Q: A cysteine, one of an adjacent pair, marks this site on a transglutaminase-like domain-containing protein from Bacillota.

The target sequence is: MRNQDIYDIAETFRAAILEAKYNRKFDRSDRMSNFPGGCCDDSCDLLAYYLFTTYDINTKQGNGIYRDNNPNNTTNHAWLVMDDGTIIDITINQFEFFSKYAEGVYVGKENSFYKHLEDYRIYENYDIMQDARLWNDYQIIMSSIVR

The starting 94-residue minibinder is: MASEEEVRAVRELARRVLEELGGGADYLSPEGSSKSDEELREELKVVIAIFQAVKKAMKAVGLMNSPEDKAVMRLFSKAQNQLQFLRARARAAQ

Structure prediction before any mutation:
């Protein structure tokens, strides 16, 4: 499957999250109500389940600490990575490095942004079926896609 | 080079921390919690500090990418996200 196909899939899912957010479908105490902020790992868990169950695409979660010269910008970041190293990231638009990516989706090789993250880890996807909040969020998101 | 005893002690510390802080905690799934946002933020700061100390200890004894390291990193990530969310909510209320 080509990167453009993966990009289109990821963009569709991200658009459904935004639709759900703007229609106030996420509970106000739910991190997803503030997408893309403060929910990069939740977004990865949800997208990973969509990619696997709908397209048979296997991913793991990458994680690291973003840091620059301003300590107020220090934050955790999470993204998806395929077995071939392809990155799928739908929460990039808070970072200046990605300012040219208007739609907030990155699909591609590991670039210098990811290489410079601290405490870099790759670990297995979280099973959203075992988390009532995330499972409900997934149903909400899918209602926007299935239309 | 870390001794077998040091490796075993750090691994056991990580497992205990995961058991005590990892399951069903208000800071990981705050819906239904009776705690205020401020109380949750203060608890999250403590939890994050504990996970950071355990991460440093695991790195020092060569346990990077072990099952324990990966489990701690997952919980650390969720704690960081929850804290960022609560901070954003506090700013919006300003």
């Amino acid at each position: 499957m080509r990167n453009q196909d993966i990009y289109d899939i990821a963009e569709t899912f991200r658009a459904a999250i935004l639709e759900a957010k703007y229609n106030r479908k996420f509970d106000r105490s739910d991190r997803m109500s503030n997408f893309p902020g403060g929910c990069c790992d939740d977004s990865c868990d949800l997208l990973a389940y969509y990619l696997f169950t709908t397209y048979d695409i296997n991913t793991k979660q990458g994680n690291g600490i973003y840091r620059d010269n301003n300590p107020n910008n220090t934050t955790n970041h999470a993204w998806l990575v395929m077995d071939d190293g392809t990155i799928i990231d739908i929460t990039i638009n808070q970072f200046e490095f990605f300012s040219k990516y208007a739609e907030g989706v990155y699909v591609g090789k590991e670039n210098s942004f990811y290489k410079h993250l601290e405490d870099y880890r790759i670990y297995e996807n979280y099973d959203i079926m075992q988390d009532a909040r995330l499972w409900n969020d997934y149903q909400i998101i899918m209602s926007s896609i299935v239309r | 080079m870390a001794s077998e005893e040091e490796v075993r002690a750090v691994r056991e510390l990580a497992r205990r921390v995961l058991e005590e802080l990892g399951g069903g905690a208000d800071y990981l799934s705050p819906e239904g919690s009776s705690k205020s946002d401020e109380e949750l933020r203060e608890e999250l700061k403590v939890v994050i500090a504990i996970f950071q100390a355990v991460k440093k200890a695991m790195k020092a004894v060569g346990l990077m990418n072990s099952p324990e390291d990966k489990a701690v990193m997952r919980l650390f990530s969720k704690a960081q996200n929850q804290l960022q969310f609560l901070r954003a909510r506090a700013r919006a209320a300003q």

How are its mutants judged?

A: Each is compared with the template, the best design so far. All structures and outcomes here are computed predictions, plausible but unconfirmed by measurement.

Q: How does M73K, in the binder's third helix, affect the bound state?

A: It is predicted to destabilise it greatly. M73 rests against target R121 and Y123, whereas the mutant has no reliable pose. A positive charge probably suits that arginine's surroundings poorly.

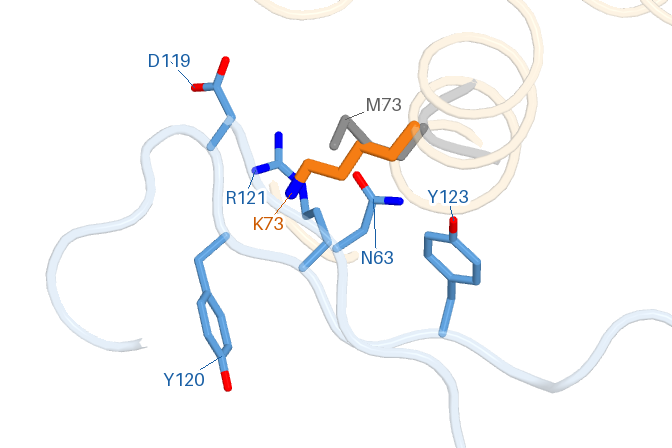
M73K on the template's pose, with the old side chain gray, the new one orange and target residues, including R121 and Y123, blue. The close-ups each come from a single predicted structure, whose polar contacts are dashed; the text follows the consensus of the predictions, so the two can differ.

Q: Is K70M/N81D, in the same helix, likely to gain or lose affinity?

A: It is expected to lose a great deal. K70 lies against target Y123, while N81 hydrogen-bonds to target N76 and the backbone of C39 and C40. The mutant cannot be placed confidently, and either substitution could be responsible.

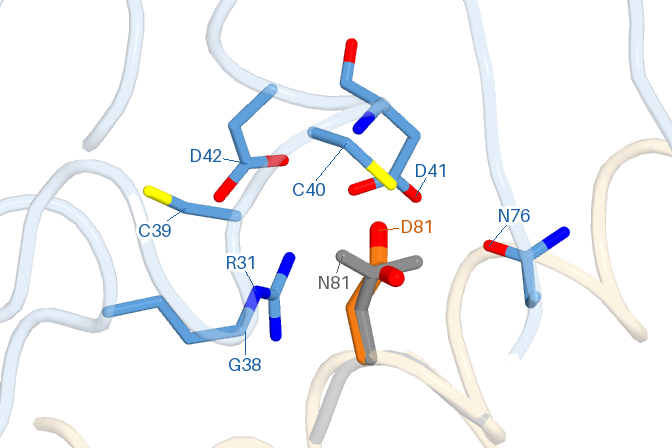
N81D on the template's pose, with target C39, C40 and N76.

Q: Does F76L, also in helix 3, outperform the template?

A: Yes, it is predicted to bind better and becomes the template. F76 leans on target I65, while leucine makes no steady contact. Binder Q80 gains a hydrogen bond to the backbone of target N76, though M73 leaves target Y123. The smaller side chain may let the helix settle differently.

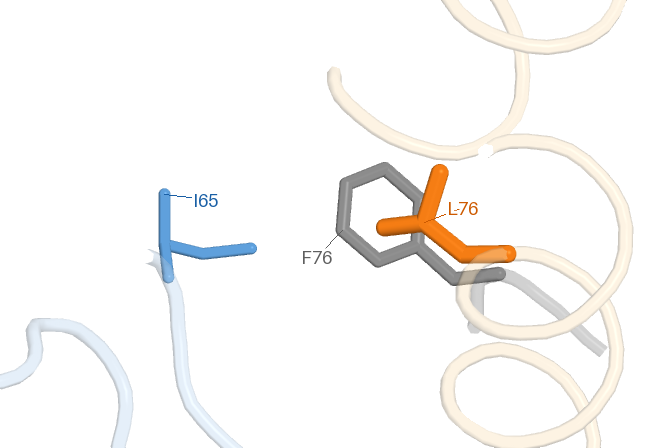
F76L beside target I65.

Q: What does R74A do to the bound state?

A: It severely destabilises the modelled complex, leaving no dependable pose. From helix 3, R74 forms salt bridges with target D41 and D45, lies against Y123 and Y126, and hydrogen-bonds to the E124 backbone. Alanine has neither the reach nor the charge for this.

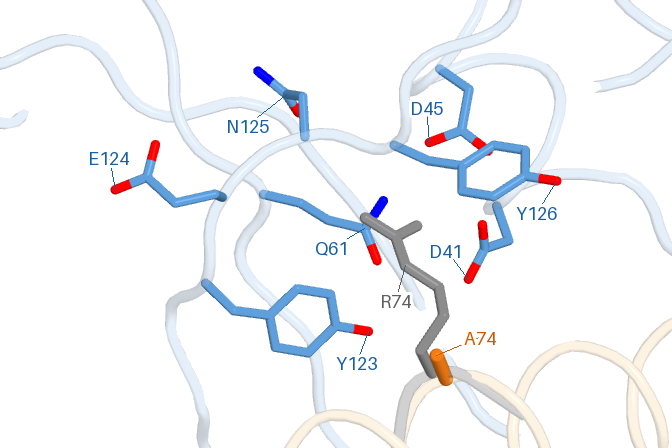
R74A on the template's pose, with target D41, D45, Y123 and Y126.

Q: Should affinity rise or fall with R74W/F85Y?

A: Predicted affinity falls sharply, and the pose is uncertain. Tryptophan cannot replace arginine's salt bridges, and tyrosine adds a hydroxyl where F85, further along helix 3, nestles against target S29, D30, R31 and N34. Their effects cannot be separated.

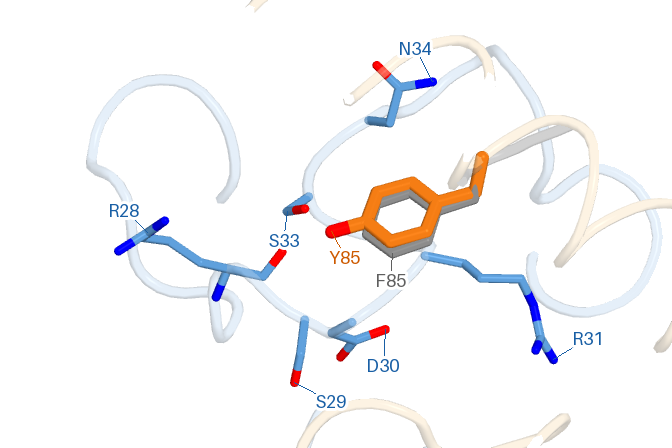
F85Y on the template's pose, with target S29, D30, R31 and N34.

Q: Does N81D alone bind better than the template?

A: No, it is predicted to be far worse, with no trustworthy pose. Here N81 hydrogen-bonds to target N76 and the backbone of C40 and D41. Aspartate keeps the shape but loses the amide's hydrogen-bond donor and brings negative charge near target D41, which probably explains the loss.

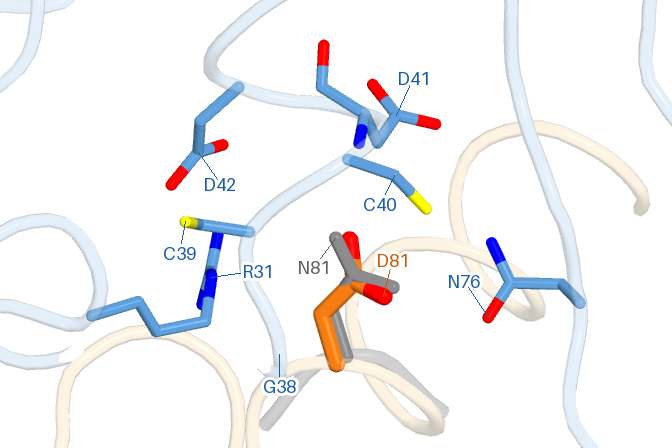
N81D on the template's pose, with target C40, D41 and N76.

Q: How does the bound state respond to Q52E/M64F?

A: It is predicted to be stabilised, and both substitutions join the template. Position 52, in helix 2, has no steady contact before or after. Loop residue M64 touches target R121, and phenylalanine covers both R121 and D119. Binder M73 also regains target Y123. The broad ring may help, but its contribution is not isolated.

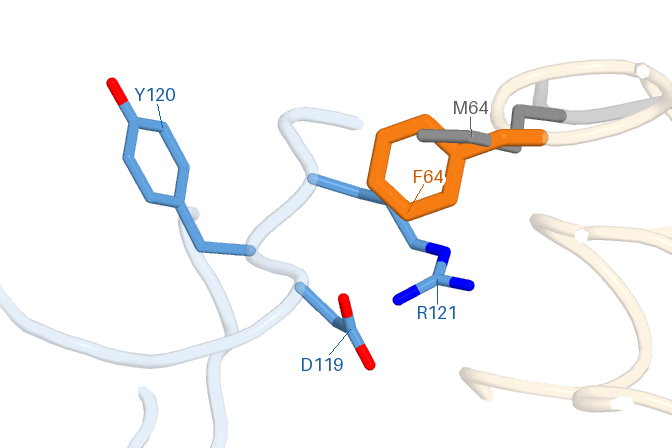
M64F with target D119 and R121.

Q: Is S77D likely to gain or lose affinity?

A: A loss is predicted. S77, in helix 3, hydrogen-bonds to target D41 and N63. Aspartate bonds to target N63 and Y123 but sets its charge beside D41, so repulsion plausibly outweighs the new bond.

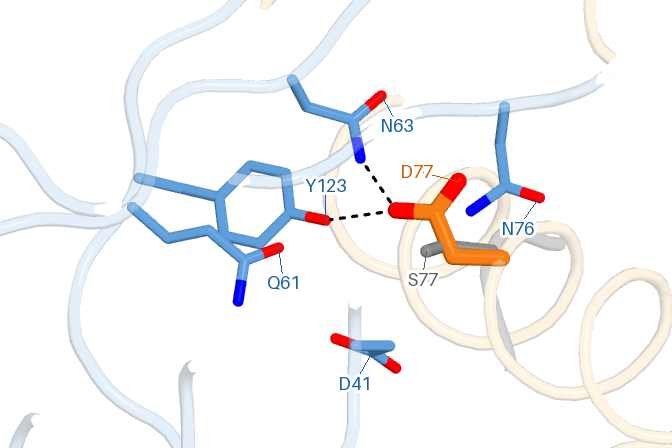
S77D with target D41, N63 and Y123.

Q: Does Q82R outperform the template?

A: No, its computed binding is much poorer. Q82, in helix 3, lies against target R31 and hydrogen-bonds to it, whereas arginine only grazes it. A neutral amide seems a better partner for that positive side chain.

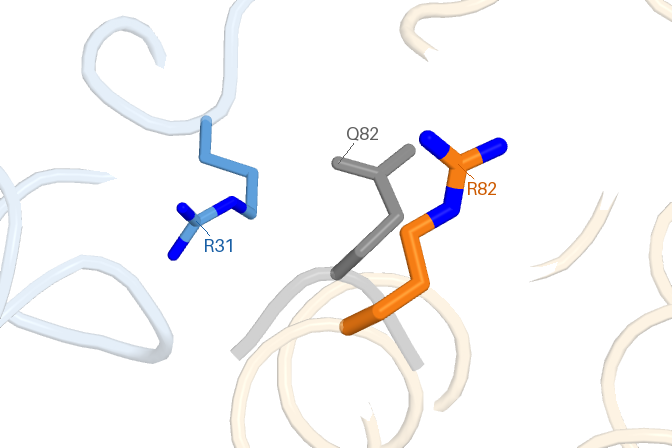
Q82R beside target R31.

Q: What is the impact of P30E/Q80H on the bound state?

A: Strong destabilisation is predicted. Loop residue P30 rests on target R133, while glutamate finds no lasting partner. In helix 3, histidine sits against target T74, T75 and N76, where Q80 only brushes the latter two. That fuller contact does not rescue the pair, and neither substitution can be singled out.

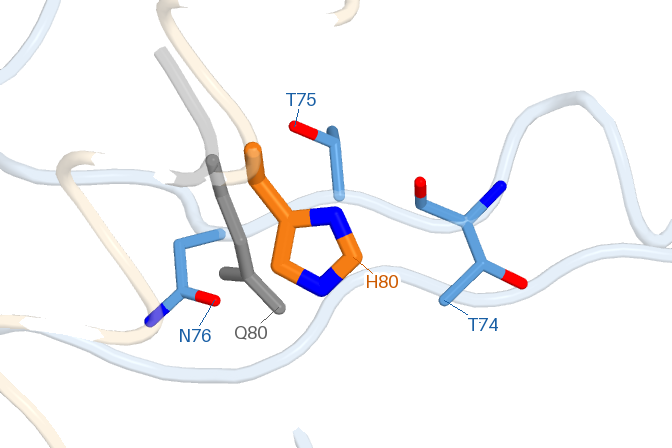
Q80H with target T74, T75 and N76.

Q: On the present template, does M73K gain or lose affinity?

A: It is again expected to lose heavily. M73 fits against target N63, G64, R121 and Y123. Lysine keeps only R121 of these and forms a salt bridge with target D119 as the pose shifts. The new charge pair apparently cannot replace methionine's close packing.

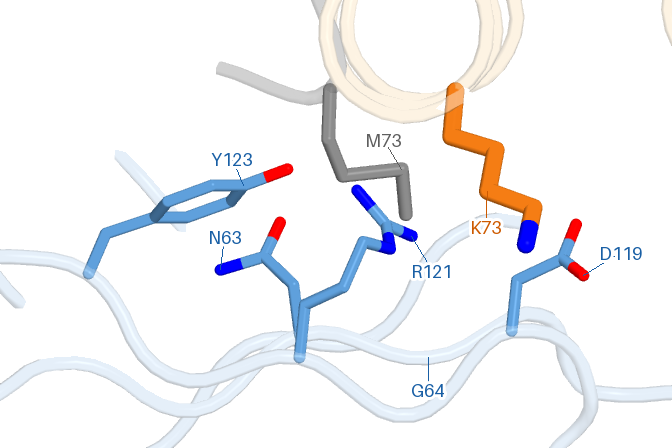
M73K with target N63, G64, D119, R121 and Y123.

Q: Is K59H/R74H a better binder than the template?

A: No, it is predicted to fall far short. In helix 2, position 59 trades a salt bridge with target D119 for a hydrogen bond to R121. H74 retains target Y126 and the E124 backbone but loses D45, Y123 and N125. Two salt bridges vanish together, and either could matter.

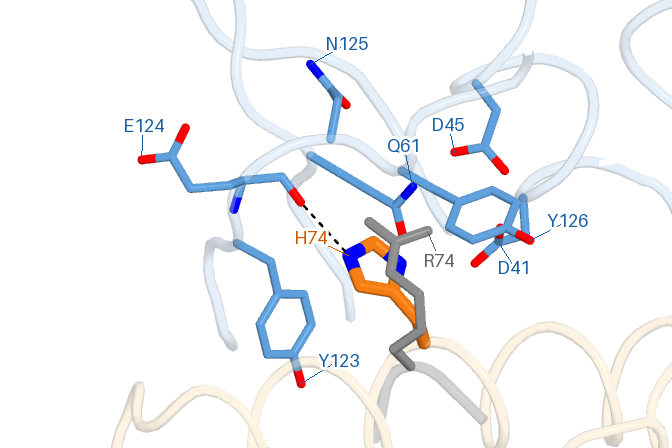
R74H with target D45, Y123, E124 and Y126.

Q: How would you characterise the bound state after N65K?

A: It is modelled as far less stable. This loop residue goes from skimming target R121 to skimming Y120. Binder Y27, L28 and P30 lose contacts with target R31 and R133, but nothing clearly explains so large a drop.

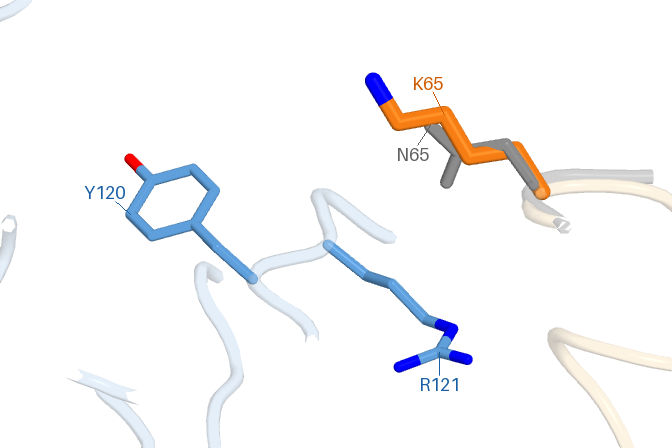
N65K with target Y120 and R121.

Q: Which way does affinity move with D69Q?

A: It is predicted to drop steeply, with no convincing pose. D69, in helix 3, forms a salt bridge with target R121. Neutral glutamine cannot, which suggests that the charge matters.

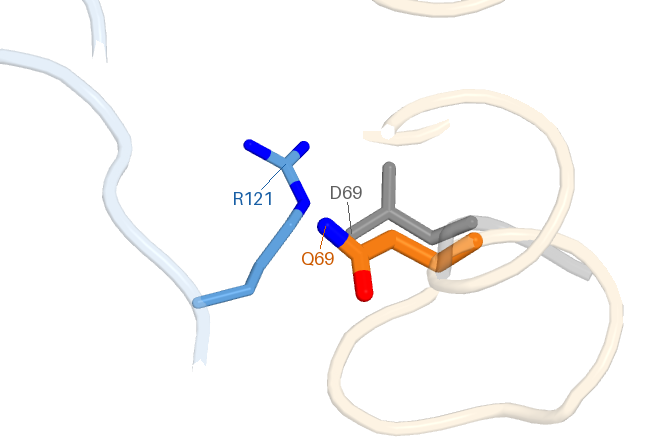
D69Q on the template's pose, beside target R121.

Q: Does K55L outperform the template?

A: Yes, predicted binding improves, and it becomes the template. K55, in helix 2, pairs with target D119 but also sits near positive R121. Leucine only brushes R121, so relief of repulsion may outweigh the lost salt bridge. Binder M73, L76 and Q84 gain contacts with target I65, N76 and T75, respectively. The contacts of binder Y27, L28 and P30 disappear here too, so losing them need not be harmful.

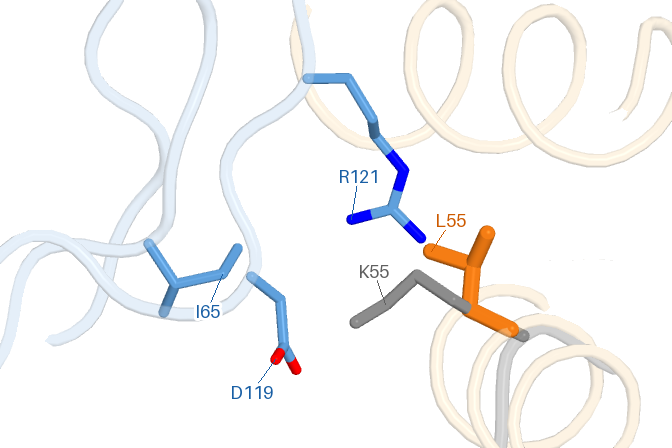
K55L with target I65, D119 and R121.

Q: What does K78E do to the bound state?

A: It is predicted to destabilise it. K78, in helix 3, forms salt bridges with target D41, D42 and D45 despite nearby R31. Glutamate loses them all, leaving a hydrogen bond from its backbone to target D41. This acidic cluster appears to want a positive partner.

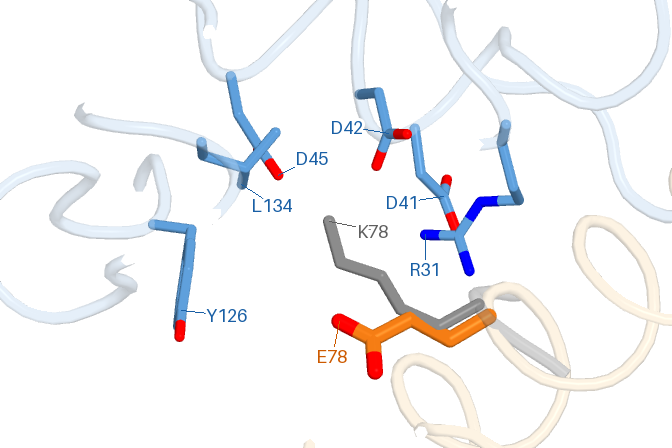
K78E with target R31, D41, D42 and D45.

Q: Which design comes out best overall?

A: The one carrying Q52E/K55L/M64F/F76L, predicted to bind far better than the start, with a confidently modelled interface.

Its sequence is: MASEEEVRAVRELARRVLEELGGGADYLSPEGSSKSDEELREELKVVIAIFEAVLKAMKAVGLFNSPEDKAVMRLLSKAQNQLQFLRARARAAQ

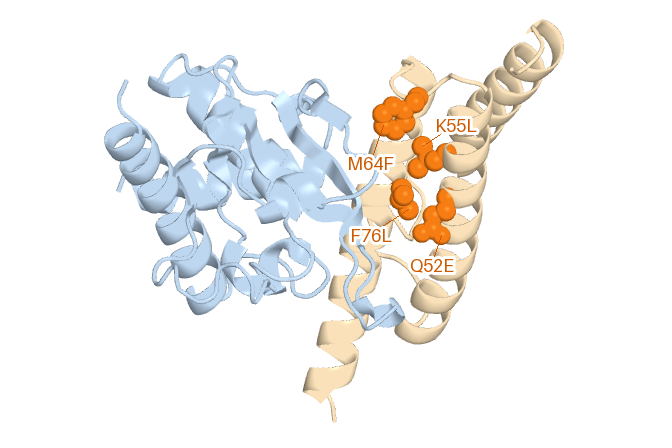
The whole final complex, with the target pale blue, the binder pale orange and the substituted side chains as orange spheres.

Q: What does this target want from a binder?

A: The predictions favor an interface carried by helix 3. They favor long positive side chains at 74 and 78, with R74 along target Y123 and Y126, and K78 facing target D41, D42 and D45. Neutral hydrogen-bonding residues suit the polar sites: S77 by target D41 and N63, N81 at the backbone of target C40 and D41, and Q82 against target R31. Binder F85 also covers target S29 to R31 and N34, though it is never changed alone.

Around target R121, they favor negative D69, flexible nonpolar M73 and uncharged L55, with F64 supported only together with E52. Leucine is preferred to phenylalanine at 76, and asparagine to lysine at 65.

They disfavor acids at 77, 78 and 81, and positive charge at 55, 73 and 82, beside the target's arginines. A salt bridge is best judged along with its neighbouring charges and the packing it displaces.